Mutating a nanobody against the Trachymyrmex 52 kDa repressor of the inhibitor of the protein kinase

The surface covered by this nanobody consisted mostly of loops, with a short strand and parts of helices alongside. It offered leucine, proline and aromatic side chains bordered by charged residues. The target, possibly a single domain of the full protein, was the 52 kDa repressor of the inhibitor of the protein kinase from Trachymyrmex.

Target sequence: MSKGGFSCVMCKNISGRNAGIKFFRFPKDPEMSKLWLKSCNRMIDRTTEELYKNYRICSDHFNENMYLNDLKTRLLPAAIPNAT

Starting nanobody: QWQLVESGGGLVQAGGSLRLSCTASGFTVSSNVIGWYRQTAGNEREWVAFILSDGRTRYADSVKGRFTISRDNAKNTVYLQMNSLKPEDTAVYYCAAHEEGDEPNTVDFTSYWGQGTPVTVSS

Here is the predicted structure of the unmutated complex.
Amino acid sequence: MSKGGFSCVMCKNISGRNAGIKFFRFPKDPEMSKLWLKSCNRMIDRTTEELYKNYRICSDHFNENMYLNDLKTRLLPAAIPNAT
Amino acid sequence: QWQLVESGGGLVQAGGSLRLSCTASGFTVSSNVIGWYRQTAGNEREWVAFILSDGRTRYADSVKGRFTISRDNAKNTVYLQMNSLKPEDTAVYYCAAHEEGDEPNTVDFTSYWGQGTPVTVSS
Repeated sequence: MSKGGFSCVMCKNISGRNAGIKFFRFPKDPEMSKLWLKSCNRMIDRTTEELYKNYRICSDHFNENMYLNDLKTRLLPAAIPNAT
Repeated sequence: QWQLVESGGGLVQAGGSLRLSCTASGFTVSSNVIGWYRQTAGNEREWVAFILSDGRTRYADSVKGRFTISRDNAKNTVYLQMNSLKPEDTAVYYCAAHEEGDEPNTVDFTSYWGQGTPVTVSS
């Protein structure tokens, strides 16, 4: 039985509960994926592929200048979440 | 084949200015996200500025107010005007073109890089 969607790795936000919050997959690129992981400041023992498939970081963790659009649905190529 | 060629790097005194150029071939700069990046020895390449396909711009906090990204579509060229240069701006500067993937909610781009143009700012 599904209880919702997916959750943010860096906070308690869950998809579908606040329409203003967007969720982004970890990058497929291993070097970028490592940078996102470093920002999480916690040990997550997963491969780059597992991170991409199963883990997300929500829009609350990115500076406003990291977005391609005002709706915060697209990130810049170099976007990295703020460190915790 | 997508290619990018940077030019305009060199040695400049602190407080001075330089304009970098990035000329594209094989694709149109106005149809893509174009970025300037810089890298110092032993460090990760960091973004500096982006110009979006719609012409809007983004700047890293460290360069905001001093650097301006622009493009000339007729020349298929993107520029980085660097003013009020500081020694910490010393780096190899790279131009990149980023082709968006189809999947929303990802940071997945196909990226094409120039060779880099070195900039040295002396005190």

All complexes were modeled, so the structures and binding outcomes were predictions rather than measurements. Numbering is sequential along each chain and follows no antibody scheme.

The binder's first two complementarity-determining loops, CDR1 and CDR2, faced the target between N65 and A78. CDR3 shared that stretch and also reached target F24, R25, K28, W36 and Y52. Each round began from the running best and was compared with it, and mutations were carried forward only where stated.

Round 1. R56Y was paired with P104N. In CDR2, R56 had formed a salt bridge with target D70 and a hydrogen bond to the L68 backbone, while CDR3's P104 had grazed target R74. The pair came out far behind in the prediction. No reliable pose emerged, possibly because tyrosine cannot supply the charge that complemented D70.

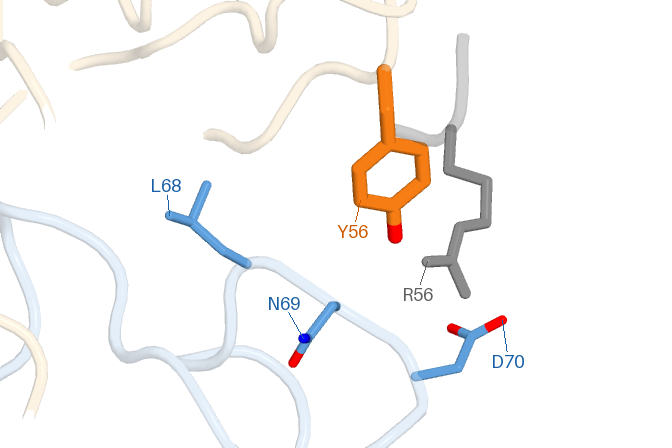
R56Y near target L68, N69 and D70, with the old side chain gray, the new one orange and target residues blue. Dashes in these pictures mark polar contacts in a single prediction; the text follows the consensus of the predictions, so the two can differ.

Round 2. R58Y and N105P changed CDR2 and CDR3. R58 had touched target N65 and L76 and hydrogen-bonded to the Y67 backbone; N105 had rested on target F24 and paired backbones with R25. The mutations were predicted to diminish binding greatly, and the pose was uncertain. Proline lacks an amide hydrogen and may have disrupted the backbone pairing.

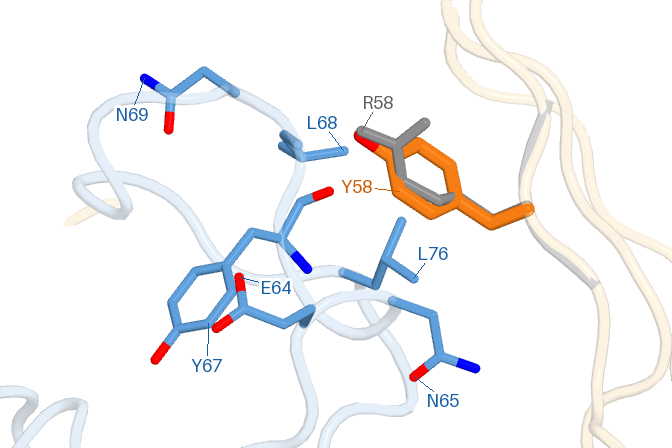
R58Y laid onto the earlier design's pose, near target N65, Y67 and L76.

Round 3. D108E and F109L altered neighbors in CDR3. D108 had lain against target K28 and hydrogen-bonded to its backbone, and F109 had met target P77. The prediction put this variant far behind, without a dependable pose. A longer acid might have misplaced the bond, or leucine might have covered P77 less well.

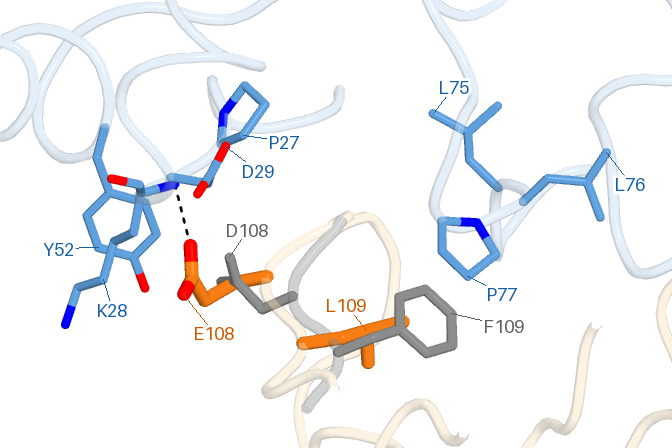
D108E and F109L with target K28, L76 and P77.

Round 4. H98V replaced a CDR3 histidine touching target P77, while D108W replaced the aspartate bonded to target K28. A steep drop in binding was predicted. The complex could not be modeled confidently, though losing both a ring and a polar contact offered a plausible explanation.

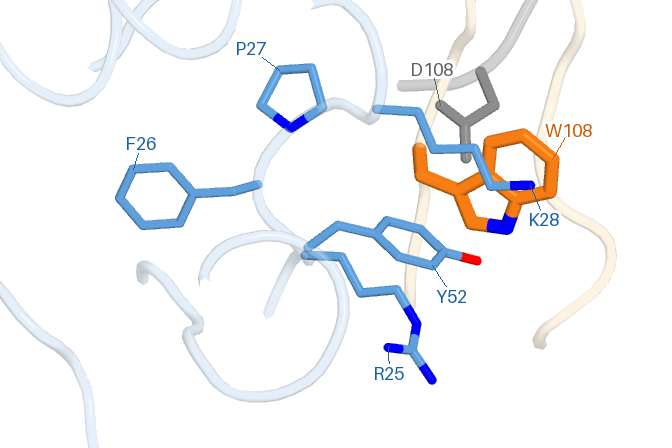
D108W beside target P27, K28 and Y52.

Round 5. V107I accompanied F109L. CDR3's V107 had nestled among target W36, L75 and P77, and F109 had also touched P77. The variant came out behind in the prediction, with no trustworthy pose. Both replacements were hydrophobic, suggesting that shape mattered here as well.

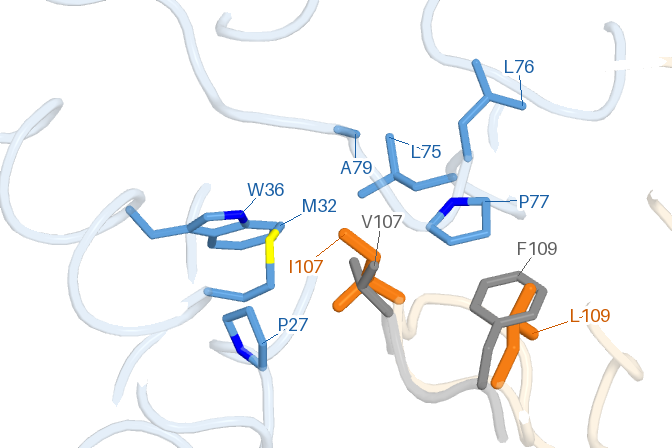
V107I and F109L among target W36, L75 and P77.

Round 6. F50I removed a CDR2 ring spanning target L76, P77 and A78, and E103V removed a CDR3 glutamate hydrogen-bonded to target Y52. Together they were predicted to diminish binding sharply. The binder's placement was unresolved; either the smaller nonpolar surface or the missing polar group could have been responsible.

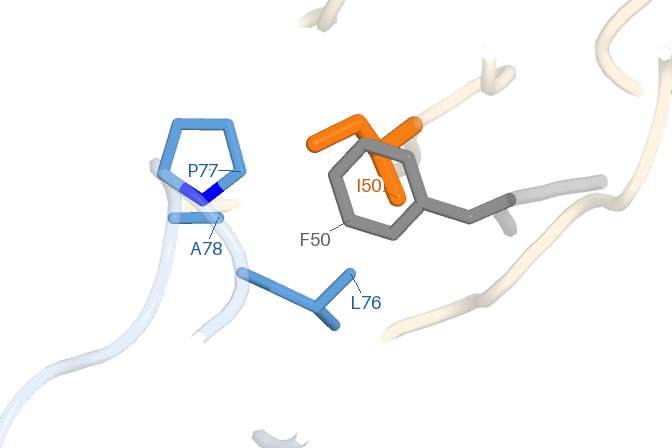
F50I facing target L76, P77 and A78.

Round 7. D108W was made alone, again replacing the hydrogen-bond partner of the target's K28 backbone. It fell behind in the prediction. Tryptophan still touched K28 but lost the bond, a likely cost. Binder R58 gained a bond to the target's L68 backbone and binder T106 reached Y52, but R58 left target N65 and binder V107 left P77. The larger setback in round 4 suggested that H98V had added harm.

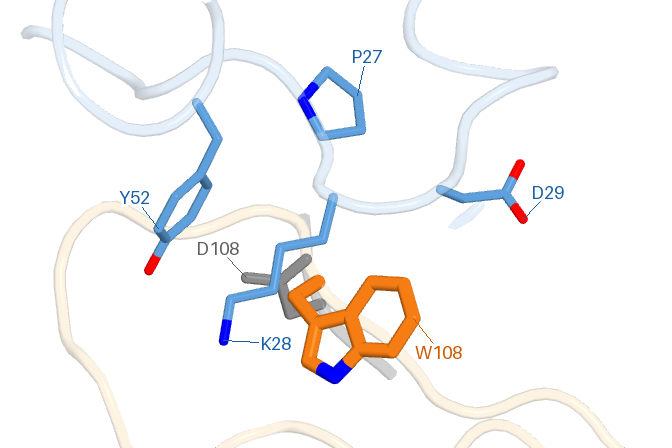
D108W with target P27, K28, D29 and Y52.

Round 8. F109N exchanged the ring against target P77 for a small polar amide. This single mutation was predicted to diminish binding. No reliable pose was found, but asparagine probably made a poor partner for proline's nonpolar ring.

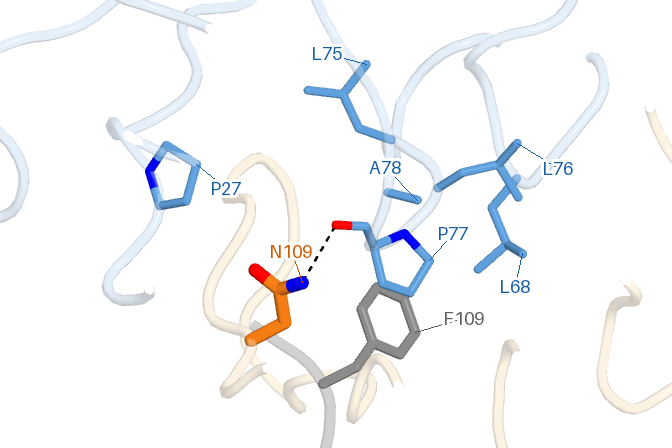
F109N near target L75, L76 and P77.

Round 9. H98Y and F109T changed CDR3 residues that had both leaned on target P77. The design landed far behind in the prediction, its pose uncertain. Losing the F109 ring was a likely contributor, given round 8, although the tyrosine's effect could not be separated.

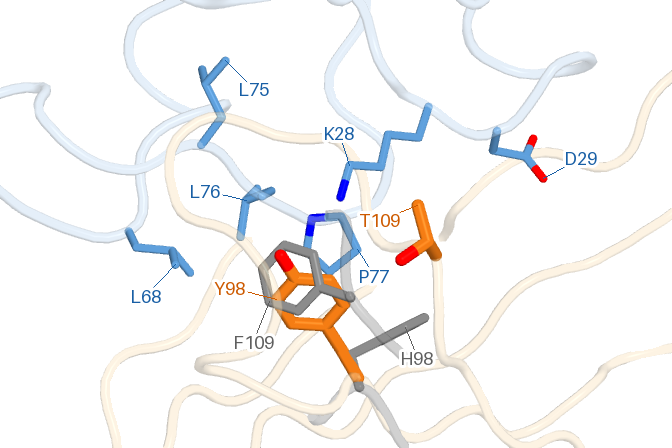
F109T and H98Y laid onto the earlier design's pose, near target L68, L76 and P77.

Round 10. V33L was combined with H98F. In CDR1, V33 had contacted target L68 and P77, and H98 had also met P77. The pair came out ahead in the prediction and became the running best. L33 kept its contacts and reached target L76, while F98 stayed on P77. Binder R58 gained a bond to the target's N65 backbone, and binder V107 slipped off P77. Fuller coverage of this nonpolar patch probably helped, though neither mutation was tested alone.

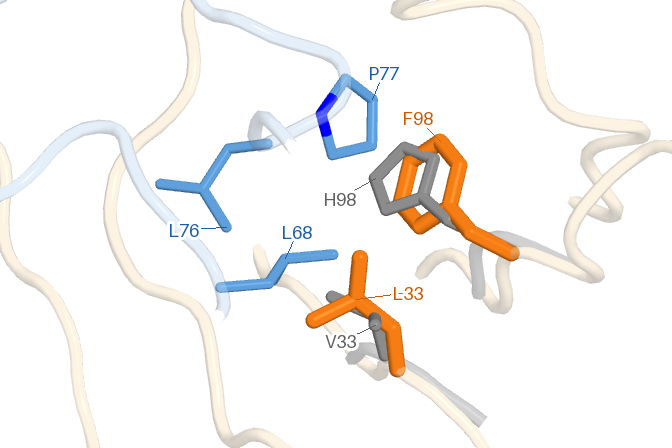
V33L and H98F with target L68, L76 and P77.

Round 11. L33W and F109I came next. L33 had touched target L68, L76 and P77, and F109 by then lay against L68 and P77. Predicted binding diminished greatly, and no dependable pose remained. Tryptophan may have crowded the patch, while isoleucine lacked phenylalanine's flat face.

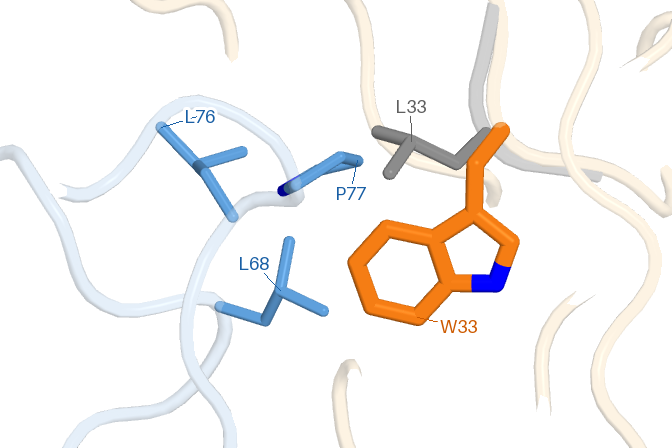
L33W laid onto the earlier design's pose, beside target L68, L76 and P77.

Round 12. R58F was paired with E100D. R58 had hydrogen-bonded to the target backbone at N65 and Y67 and touched L76; CDR3's E100 had formed a salt bridge with target R74. This variant trailed far behind in the prediction and could not be placed reliably. Phenylalanine's side chain cannot donate those bonds, and the shorter acid may have fallen short of R74.

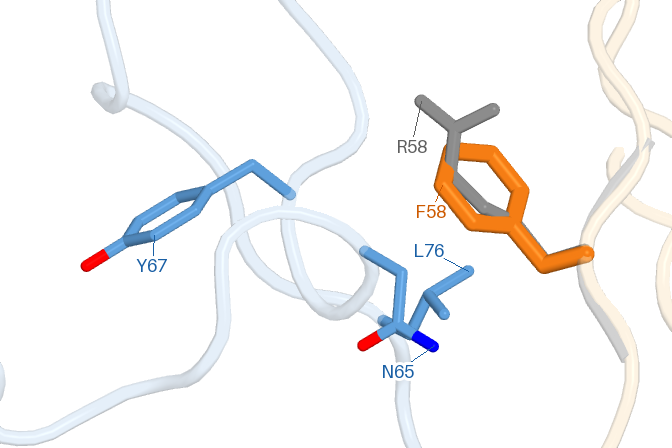
R58F laid onto the earlier design's pose, beside target N65, Y67 and L76.

Round 13. N105F alone replaced the asparagine that touched target F24 and paired backbones with R25. It was predicted to boost binding and joined the running best. F105 preserved those interactions, reached target K22 and T73, and paired backbones with T73. The binder's D102 backbone gained a bond to target R74, while binder D108 lost its bond to K28. The ring apparently bridged neighboring segments of the target.

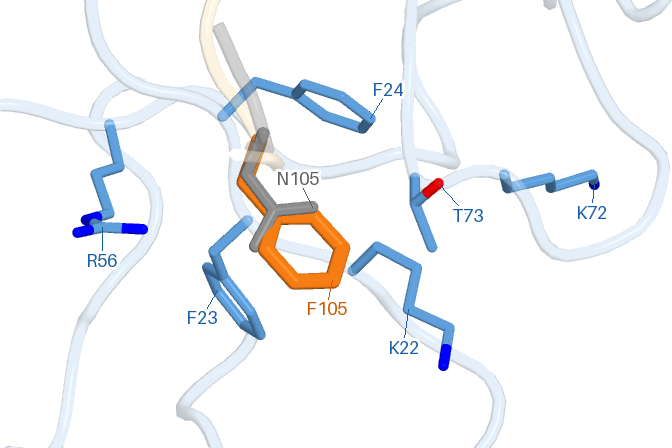
N105F among target K22, F24 and T73.

Round 14. F50M and T106Y replaced the ring across target L76, P77 and A78 and a CDR3 threonine against target R25. They came out far behind in the prediction. Y106 added a hydrogen bond to R25 and contact with target Y52, but M50 no longer reached A78. Binder L33 left target L76, and the binder's E103 backbone lost a bond to R74. Losing the F50 ring may have outweighed the additions.

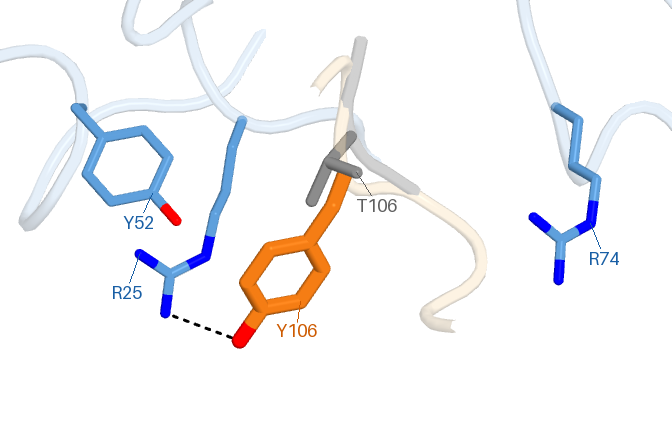
T106Y with target R25, Y52 and R74.

Round 15. D102P and V107P put prolines into CDR3. The D102 backbone had bonded to target R74, and V107 had contacted target P27, W36 and L75. Predicted to boost binding, both were carried forward. P102 retained its bond, while P107 lay against target R25, P27 and W36 and paired backbones with K28. Binder T106 reached target Y52, although the same L33 and E103 contacts disappeared as in round 14. One or both prolines may have stiffened the loop in a suitable shape.

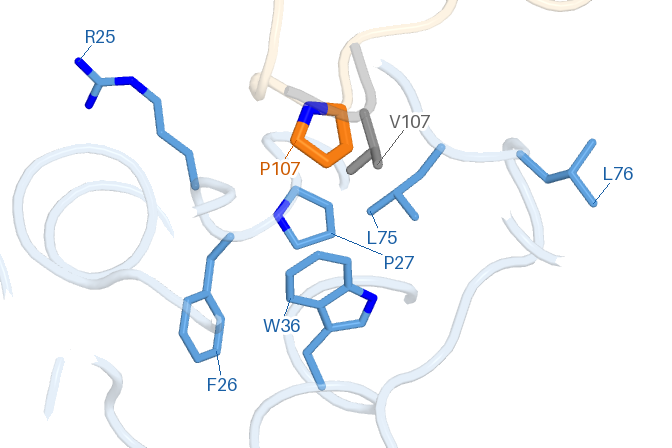
V107P near target R25, P27, W36 and L75.

Round 16. R58W replaced the arginine bonded to the target backbone at N65 and Y67, and E100F replaced a glutamate by then only brushing target L68 and R74. The prediction placed the pair behind. F100 settled against L68, R74 and P77, but W58 kept only contact with N65. Among other shifts, binder P107 lost its bond to target K28. The added nonpolar contact seemingly could not repay the lost hydrogen bonds.

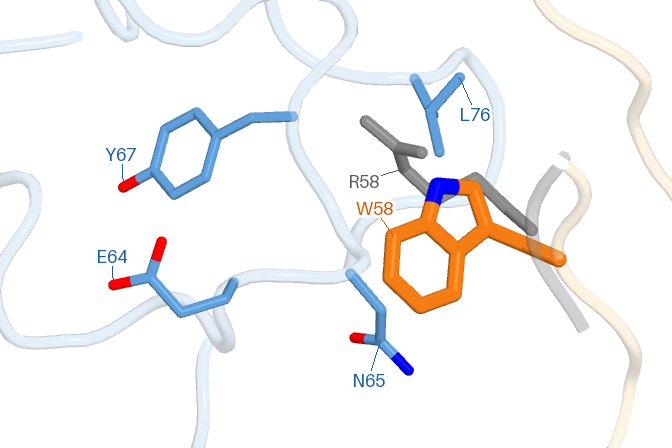
R58W beside target N65, Y67 and L76.

Round 17. E100T accompanied F105L. E100 had skimmed target L68 and R74; F105 had touched target K22, F24 and T73 and paired backbones with R25 and T73. The mutations were predicted to diminish binding greatly. Both new residues kept the same partners, while binder P107 lost its K28 bond and binder E103 regained its R74 bond. These contacts did not explain so large a decline.

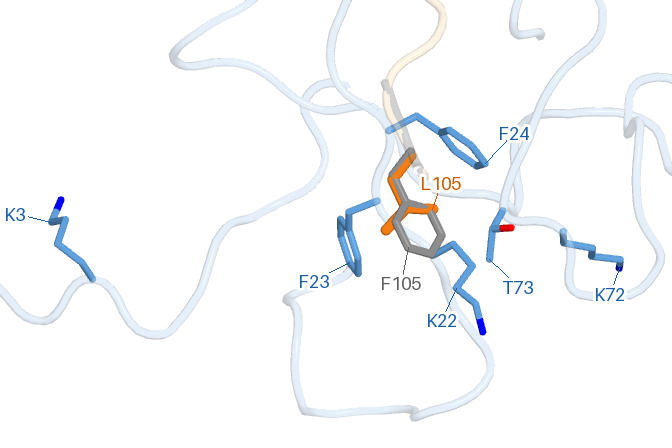
F105L among target K22, F24 and T73.

Round 18. F98D and P104D introduced acids where F98 had rested on target P77 and P104 had lightly touched target T73 and R74. The variant came out far behind in the prediction, with no reliable pose. Burying a charge against P77 was probably costly, and removing proline may have loosened CDR3.

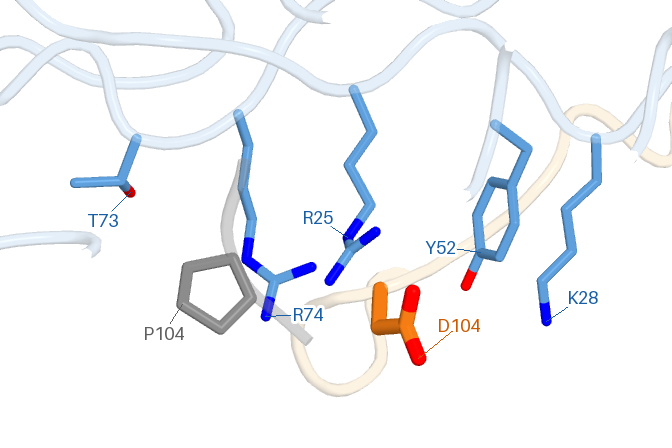
P104D laid onto the earlier design's pose, near target R25, T73 and R74.

The overall best was the design from round 15, carrying V33L, H98F, D102P, N105F and V107P. It came out far ahead of the starting nanobody in the prediction, with a confidently modeled interface.

Final sequence: QWQLVESGGGLVQAGGSLRLSCTASGFTVSSNLIGWYRQTAGNEREWVAFILSDGRTRYADSVKGRFTISRDNAKNTVYLQMNSLKPEDTAVYYCAAFEEGPEPFTPDFTSYWGQGTPVTVSS

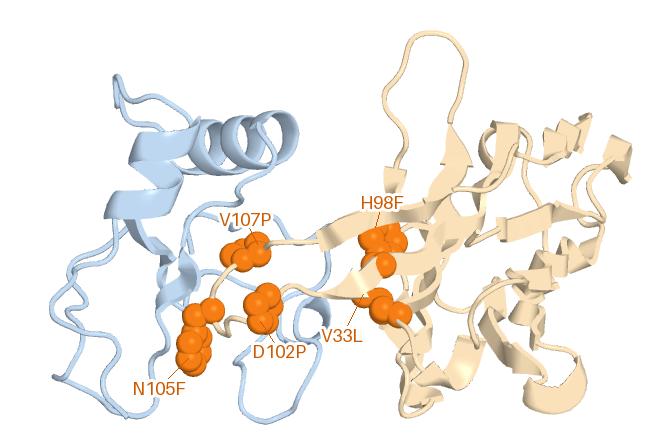
The final complex, with the target pale blue, the binder pale orange and side chains that differ from the start as orange spheres.

The predictions favored nonpolar cover over target L68, L76, P77 and A78, supplied by binder leucine at 33 and phenylalanines at 50, 98 and 109, alongside the unvaried W47 and L52. Around that patch they favored specific polar partners: binder R56 for target D70, R58 for the target backbone at N65 and Y67, and D108 for target K28, a salt bridge in the final model. In CDR3 they preferred phenylalanine at 105, between target F24 and T73, and the proline pair at 102 and 107, with backbone bonds to target R25, K28, T73 and R74.

The predictions discouraged removing the interface rings, exchanging the arginines for aromatics, and placing tryptophan at binder position 33 or 108. The evidence was most direct at 105, 108 and 109, where mutations were made singly; the other preferences were inferred from pairs.